Interviewer: How does a binder grip a surface made largely of small side chains and a few aliphatic ones, with little charge to steer it? That is the problem at this site on an Ig-like domain-containing protein from Kitasatospora.

The target sequence is: MNRIIKHAAAVLLAACSIGALSATTASAQDGGTVYSVANLNHCHGQMNTVSMPNRQVQLAVSADDVAGTAVTCTAQLYTYQAGATGPVVTATNGTSVQGDWADDNGTYKYVCVSEMDINLATAQPSGSYAGCTIMY

The starting nanobody is: QVQLVETGGGLVQPGGSLKLSCAASGSISSPIVMGWYRQAPGKQRELVATMFDSGSTFSEDSVKGRFTISRDNAKNTVYLQMNSLKPEDTAVYYCNAWFLGRGLENYWGQGTQVTVSS

The two are predicted to dock like this:
């Protein structure tokens, strides 16, 4: 059974709610695993899917290691029309974190990421960004 | 409520060493970044060194190779080992920590005096 990708709702919400930078979104396939990404300023979110024995999804999030900037990335799995349906996962400078696999239950999923940056020299916030993967 | 307490300051001769400690209490989570700033009389507060919860560090060029930041995760404590101290290192040293609660939360300690003098 083919999953129809619903693009516009998730991407538009992410792009409209953010200050300085639009999220970059993409999807790809690698050896029977489908994945999609949401790239922010220094935070990178991803949703991975596998189809066997049943469809499951997993969020992943990573933070660049940026000199002089503290980068905090938070991400959650979302279900279309239900909102956030997974725990918050956090990555900071130079780390990558993968969440648990979750059953798809036959509804579209996507990952949303928030980025909070701190200028370490001033000890002040220096930017915030958010975006979501496409949903499928 | 989070409190940061600095210890380990004092008077030391040039070329000497000190180890500062900053203990965080009152938090249910570990800080995402924690570190040291200093302020000399008549100067602005400046960054010395920070450590991320990942273990990555960032320090200003003037202290690289002389100061080392480390932490004890079990005690929620960050340390600053200061070697080859110079008179220009004289300042009040402040601990700073950021926590992720409902948003980013920043805390400062009250400071500890370091004096490098003959």
């Amino acid at each position: 059974m083919n999953r129809i990708i619903k693009h516009a709702a998730a991407v538009l919400l992410a792009a409209c709610s953010i200050g300085a930078l639009s999220a970059t979104t993409a999807s790809a396939q690698d050896g029977g695993t489908v994945y999609s990404v949401a790239n922010l300023n220094h935070c990178h979110g991803q949703m991975n899917t596998v189809s066997m024995p049943n469809r499951q999804v997993q969020l992943a999030v990573s933070a660049d290691d940026v000199a002089g900037t503290a980068v905090t990335c938070t991400a959650q799995l979302y279900t279309y029309q239900a909102g956030a349906t997974g725990p918050v996962v956090t990555a900071t400078n130079g780390t990558s974190v993968q969440g648990d696999w979750a059953d798809d239950n036959g509804t579209y999923k996507y990952v949303c990421v928030s980025e909070m940056d701190i200028n370490l020299a001033t000890a002040q916030p220096s930017g915030s960004y958010a975006g979501c993967t496409i949903m499928y | 409520q989070v409190q940061l307490v600095e210890t380990g300051g004092g008077l030391v001769q040039p070329g000497g060493s000190l180890k500062l400690s900053c203990a965080a209490s009152g938090s249910i989570s570990s800080p995402i970044v924690m570190g040291w700033y200093r302020q000399a009389p008549g100067k602005q507060r400046e960054l010395v060194a920070t450590m991320f919860d990942s273990g990555s560090t960032f320090s200003e060029d003037s202290v690289k190779g002389r100061f080392t930041i480390s932490r004890d995760n079990a005690k929620n404590t960050v340390y600053l080992q200061m070697n080859s101290l110079k008179p220009e290192d004289t300042a009040v040293y402040y601990c700073n920590a950021w926590f992720l609660g409902r948003g980013l939360e920043n805390y400062w300690g009250q400071g500890t005096q370091v004096t490098v003098s003959s």

Designer: All structures and binding outcomes here are computed predictions, not measurements. At the start, the binder's CDR2 residues F52 and F58 flank the target's loop residue L120, whose backbone hydrogen-bonds to the binder's framework Y37. In CDR3, W98, L100 and L104 cover a strand patch around target M116 and I118. Each mutant is compared with the incumbent, the best design so far.

Interviewer: What happens to binding when the binder carries D53Q?

Designer: Predicted binding improves, so Q53 is kept. This CDR2 position trades a hydrogen bond to target T92 for a glancing contact, while binder V33 settles against target A70. The benefit may therefore be indirect.

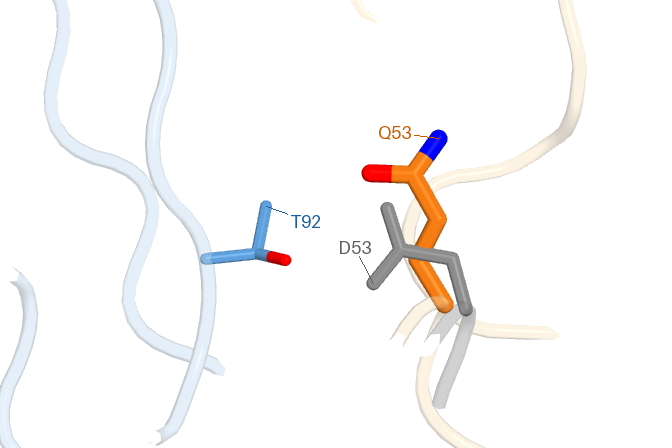
D53Q beside target T92, with the old side chain gray, the new one orange and target residues blue. Each close-up shows one of several predicted models, with close polar atoms joined by dashes; the description keeps to bonds found in a majority of the models.

Interviewer: Is L100F+Y107D a favourable change?

Designer: No, it is predicted to be very unfavourable. In the incumbent, these CDR3 residues rest on target M116 and I4 respectively, but the mutant cannot be placed reliably. Extra bulk or the new charge could be responsible.

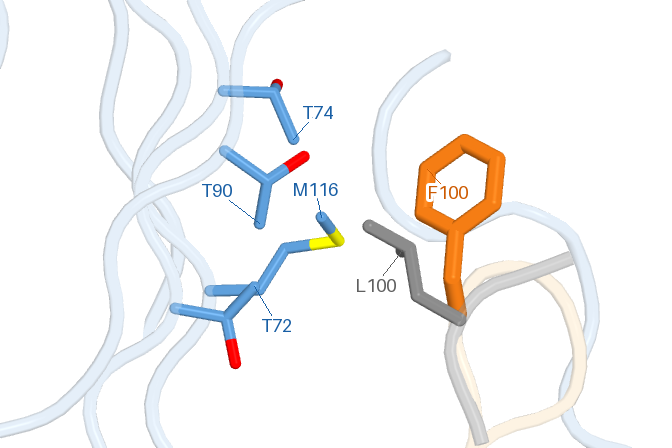
L100F laid onto the earlier pose, near target T72, T74, T90 and M116.

Interviewer: Tell me if L100T+N106M compromises binding.

Designer: Yes, modelled binding is compromised. The shorter threonine loses target M116. Methionine at CDR3 position 106 only grazes target A123, where asparagine had a main-chain hydrogen bond with target I5. Binder V33 also loses contact with target L120.

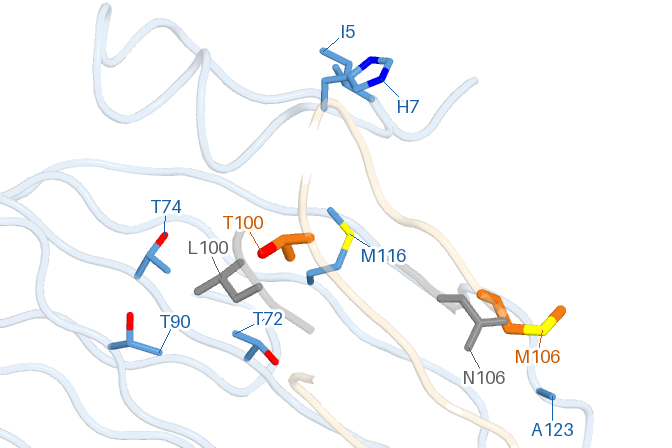
L100T+N106M with target I5, M116 and A123.

Interviewer: How does F52I+N106F stack up against the incumbent?

Designer: Far behind in the prediction, with no dependable pose. Binder F52 lies against target A70, N93 and L120, and binder N106 pairs with the backbone of target I5. Disturbing either could explain it.

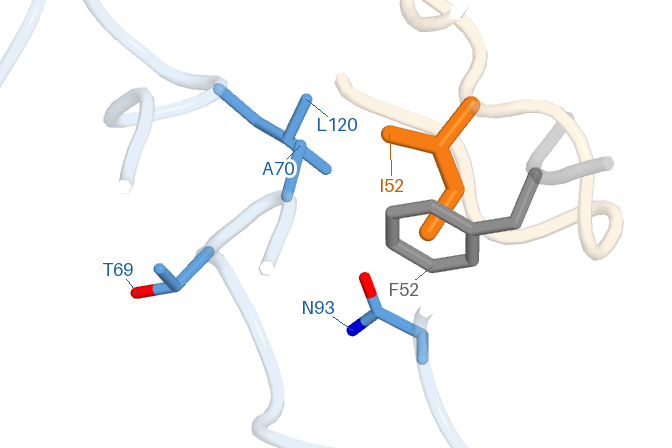
F52I among target A70, N93 and L120.

Interviewer: Does F52W+N106V show enhanced affinity?

Designer: No, predicted affinity is greatly diminished, and the placement is again uncertain. Tryptophan may crowd the space by target A70 and L120, or valine may upset the backbone pairing with target I5.

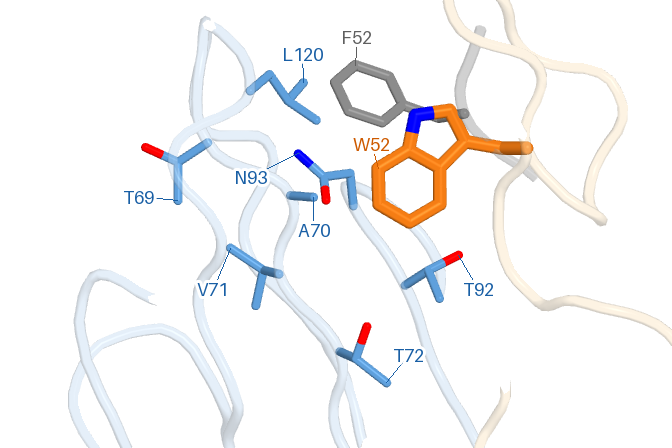
F52W near target A70, T92, N93 and L120.

Interviewer: What happens with L100I+Y107F?

Designer: Binding is expected to deteriorate. Isoleucine leaves target M116 and only skims T72 and T90, while phenylalanine fails to keep tyrosine's contact with target I4. Binder W98 also loses its packing against target A123. Even conservative replacements can apparently unsettle CDR3.

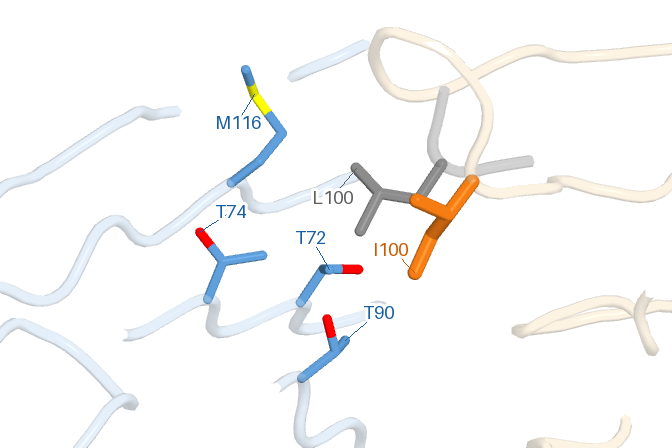
L100I with target T72, T90 and M116.

Interviewer: Would you call S54K+L104Y favourable?

Designer: Yes, favourable in the prediction, and both join Q53 in the incumbent. In CDR2, S54 only brushes target N93 and T95 by this stage. Lysine lies against both, hydrogen-bonds to the N93 backbone and forms a salt bridge with target D65. In CDR3, tyrosine keeps target M116, gives up I118 and reaches H7 and T72. Binder F58 gains packing with target L120, and binder W98 a hydrogen bond to the target's A123 backbone. Longer reach plausibly helps, though neither replacement can take the credit alone.

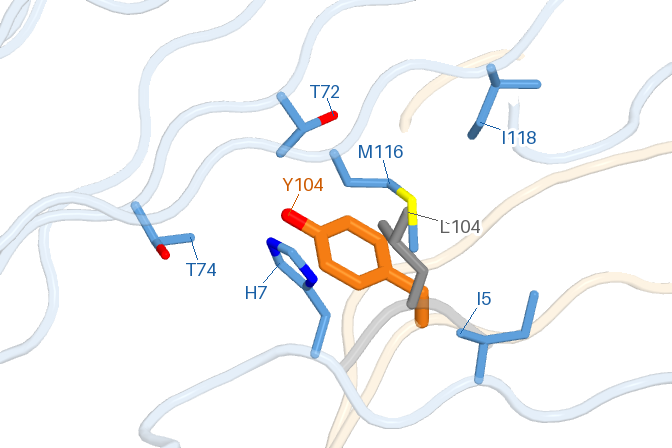
L104Y among target H7, T72, M116 and I118.

Interviewer: Does W98R+Y104L compromise binding?

Designer: Yes, severely, according to the prediction, and no trustworthy pose emerges. Binder W98 spreads over target I5, I118, A123 and P125, a nonpolar patch that probably offers arginine's charge little. Reverting position 104 also removes the ring that reaches target H7 and T72.

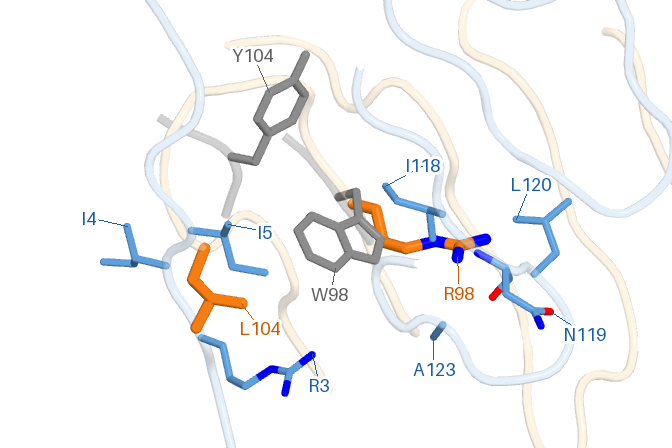
W98R+Y104L laid onto the earlier pose, near target I5, I118 and A123.

Interviewer: Where does F58W+L100N stand against the incumbent?

Designer: Behind it on computed binding. Binder F58 fits against target A67, G68 and L120, whereas tryptophan finds no lasting contact, perhaps being too large for that loop. Binder position 100 is marginal here both before and after, so I suspect F58W, though it isn't isolated.

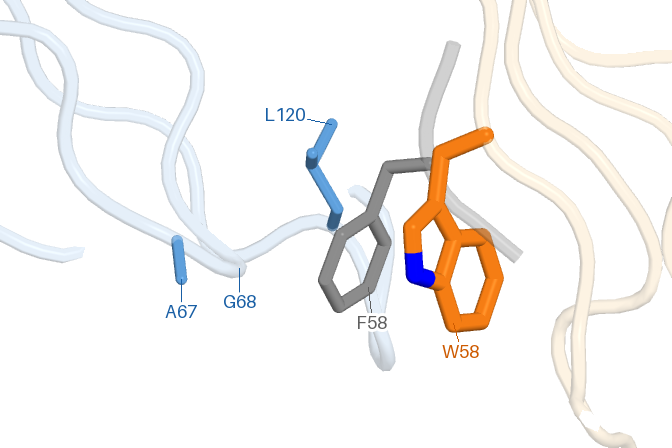
F58W beside target A67, G68 and L120.

Interviewer: Does N96S enhance affinity?

Designer: No, predicted affinity falls sharply, and the pose becomes unreliable. Binder N96 hardly meets target A123, so the contacts don't explain this. It may support the shape of CDR3.

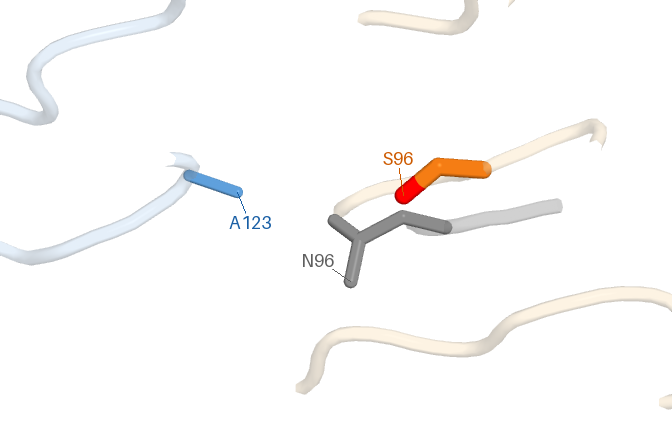
N96S near target A123.

Interviewer: What becomes of binding with K54Y+N106Y?

Designer: It is predicted to deteriorate badly, with no well-defined complex. Tyrosine cannot reproduce the salt bridge from binder K54 to target D65. Binder N106 now only skirts target R3 and A123, but a ring there might still be hard to accommodate.

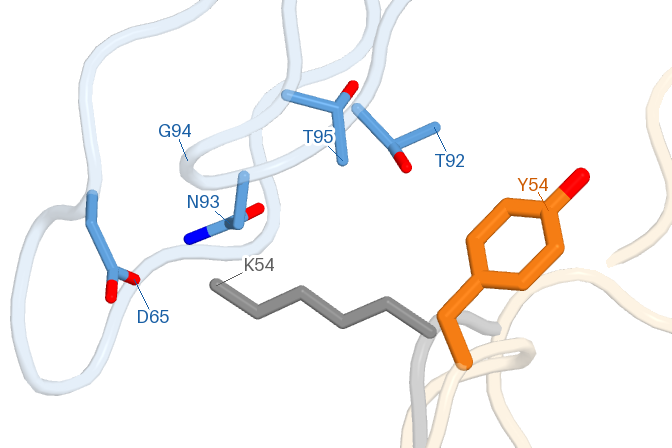
K54Y laid onto the earlier pose, near target D65, N93 and T95.

Interviewer: Is F52I+W98M a favourable pair?

Designer: No, strongly unfavourable as modelled, and the binder shifts. Isoleucine keeps target A70 and N93 but loses L120. Methionine keeps target I118 and A123 but loses I5, P125 and the backbone hydrogen bond, which its side chain cannot donate. Binder T50 comes off target L120, and binder K54 off target N93. A new hydrogen bond from binder N106 to the target's A123 backbone seemingly cannot compensate.

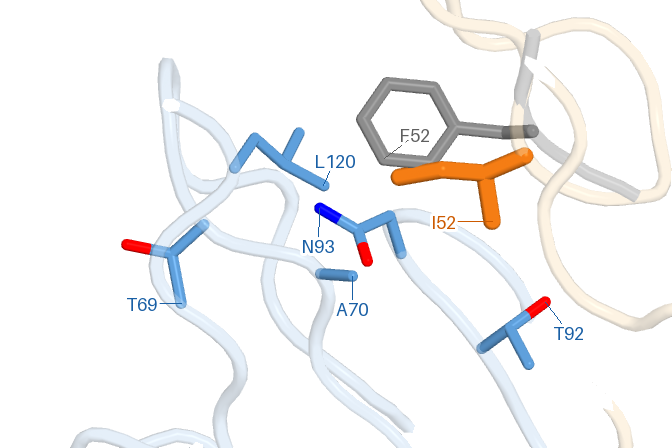
F52I with target A70, N93 and L120.

Interviewer: Tell me whether G103P+Y107M compromises binding.

Designer: Yes, predicted binding suffers heavily, leaving no credible pose. Binder G103 has no stable target contact, but proline could restrict a bend that CDR3 needs. Methionine also replaces the ring now resting on target N2.

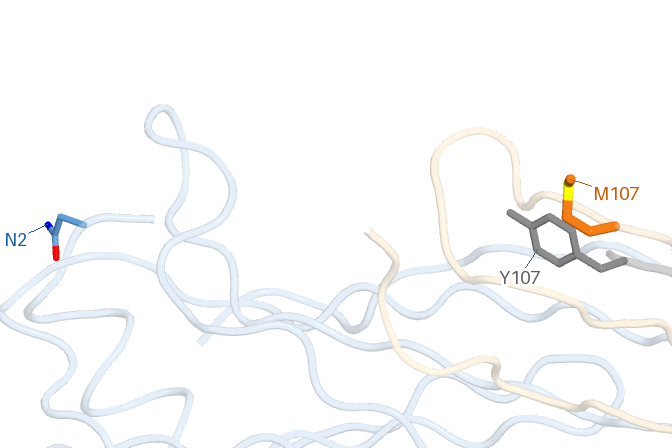
Y107M beside target N2.

Interviewer: How does Y104S compare with the incumbent?

Designer: Far behind in the prediction, without a settled placement. This replacement isolates binder position 104. Serine keeps a hydroxyl but is probably too short to span target H7, T72 and M116 as tyrosine does.

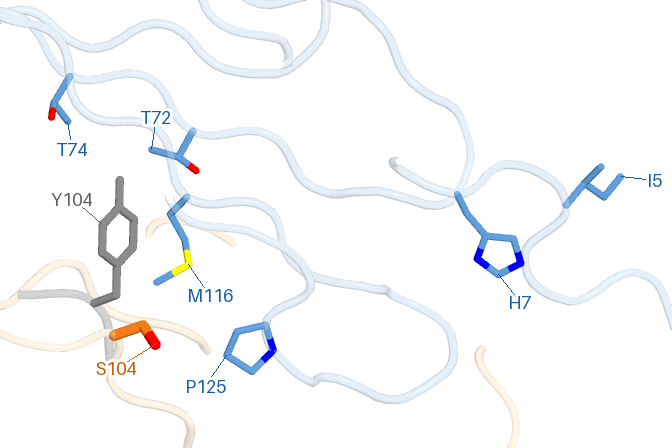
Y104S among target H7, T72 and M116.

Interviewer: Does F52L+F58Y show enhanced affinity?

Designer: Yes, predicted affinity is enhanced, and both are kept. Leucine still meets target A70, N93 and L120, and tyrosine still covers target A67, G68 and L120. The binder's framework L47 even loses target L120, so the contacts leave the gain unexplained.

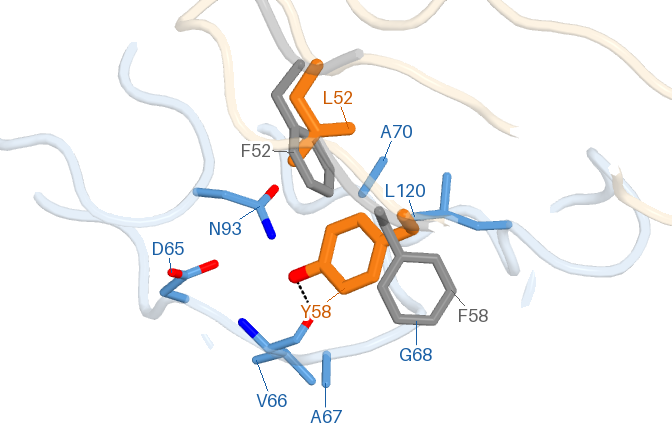
F52L+F58Y with target A67, G68, A70, N93 and L120.

Interviewer: Which design is best overall?

Designer: The one carrying F52L+D53Q+S54K+F58Y+L104Y. Its predicted binding is far better than the starting nanobody's, and its interface is modelled with confidence.

Its sequence is: QVQLVETGGGLVQPGGSLKLSCAASGSISSPIVMGWYRQAPGKQRELVATMLQKGSTYSEDSVKGRFTISRDNAKNTVYLQMNSLKPEDTAVYYCNAWFLGRGYENYWGQGTQVTVSS

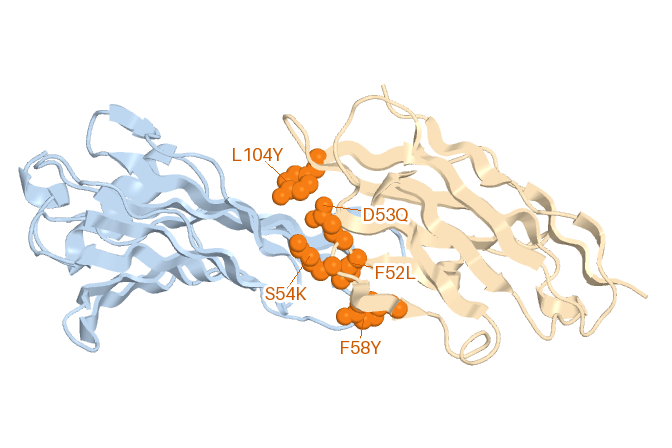
The final complex, with the target pale blue, the binder pale orange and side chains that differ from the start as orange spheres.

Interviewer: What does this target want from a binder?

Designer: The predictions favour close nonpolar packing, secured by hydrogen bonds to the target's backbone. Around target L120, that means the binder's Y37 and T50, with leucine at 52 paired with tyrosine at 58. On the strands, they favour binder W98, covering target I118 and P125 and bonding to the A123 backbone, and a large side chain like Y104 across target T72 and M116. In CDR2, they also favour glutamine over aspartate at 53, and lysine at 54, although in the final model it only rests on target T95, without the salt bridge.

They argue against serine at binder position 96 or 104. Replacing W98, L100, N106 or Y107, or putting isoleucine at 52, tryptophan at 52 or 58, tyrosine at 54 or proline at 103, also looks risky, but those warnings come only from paired replacements.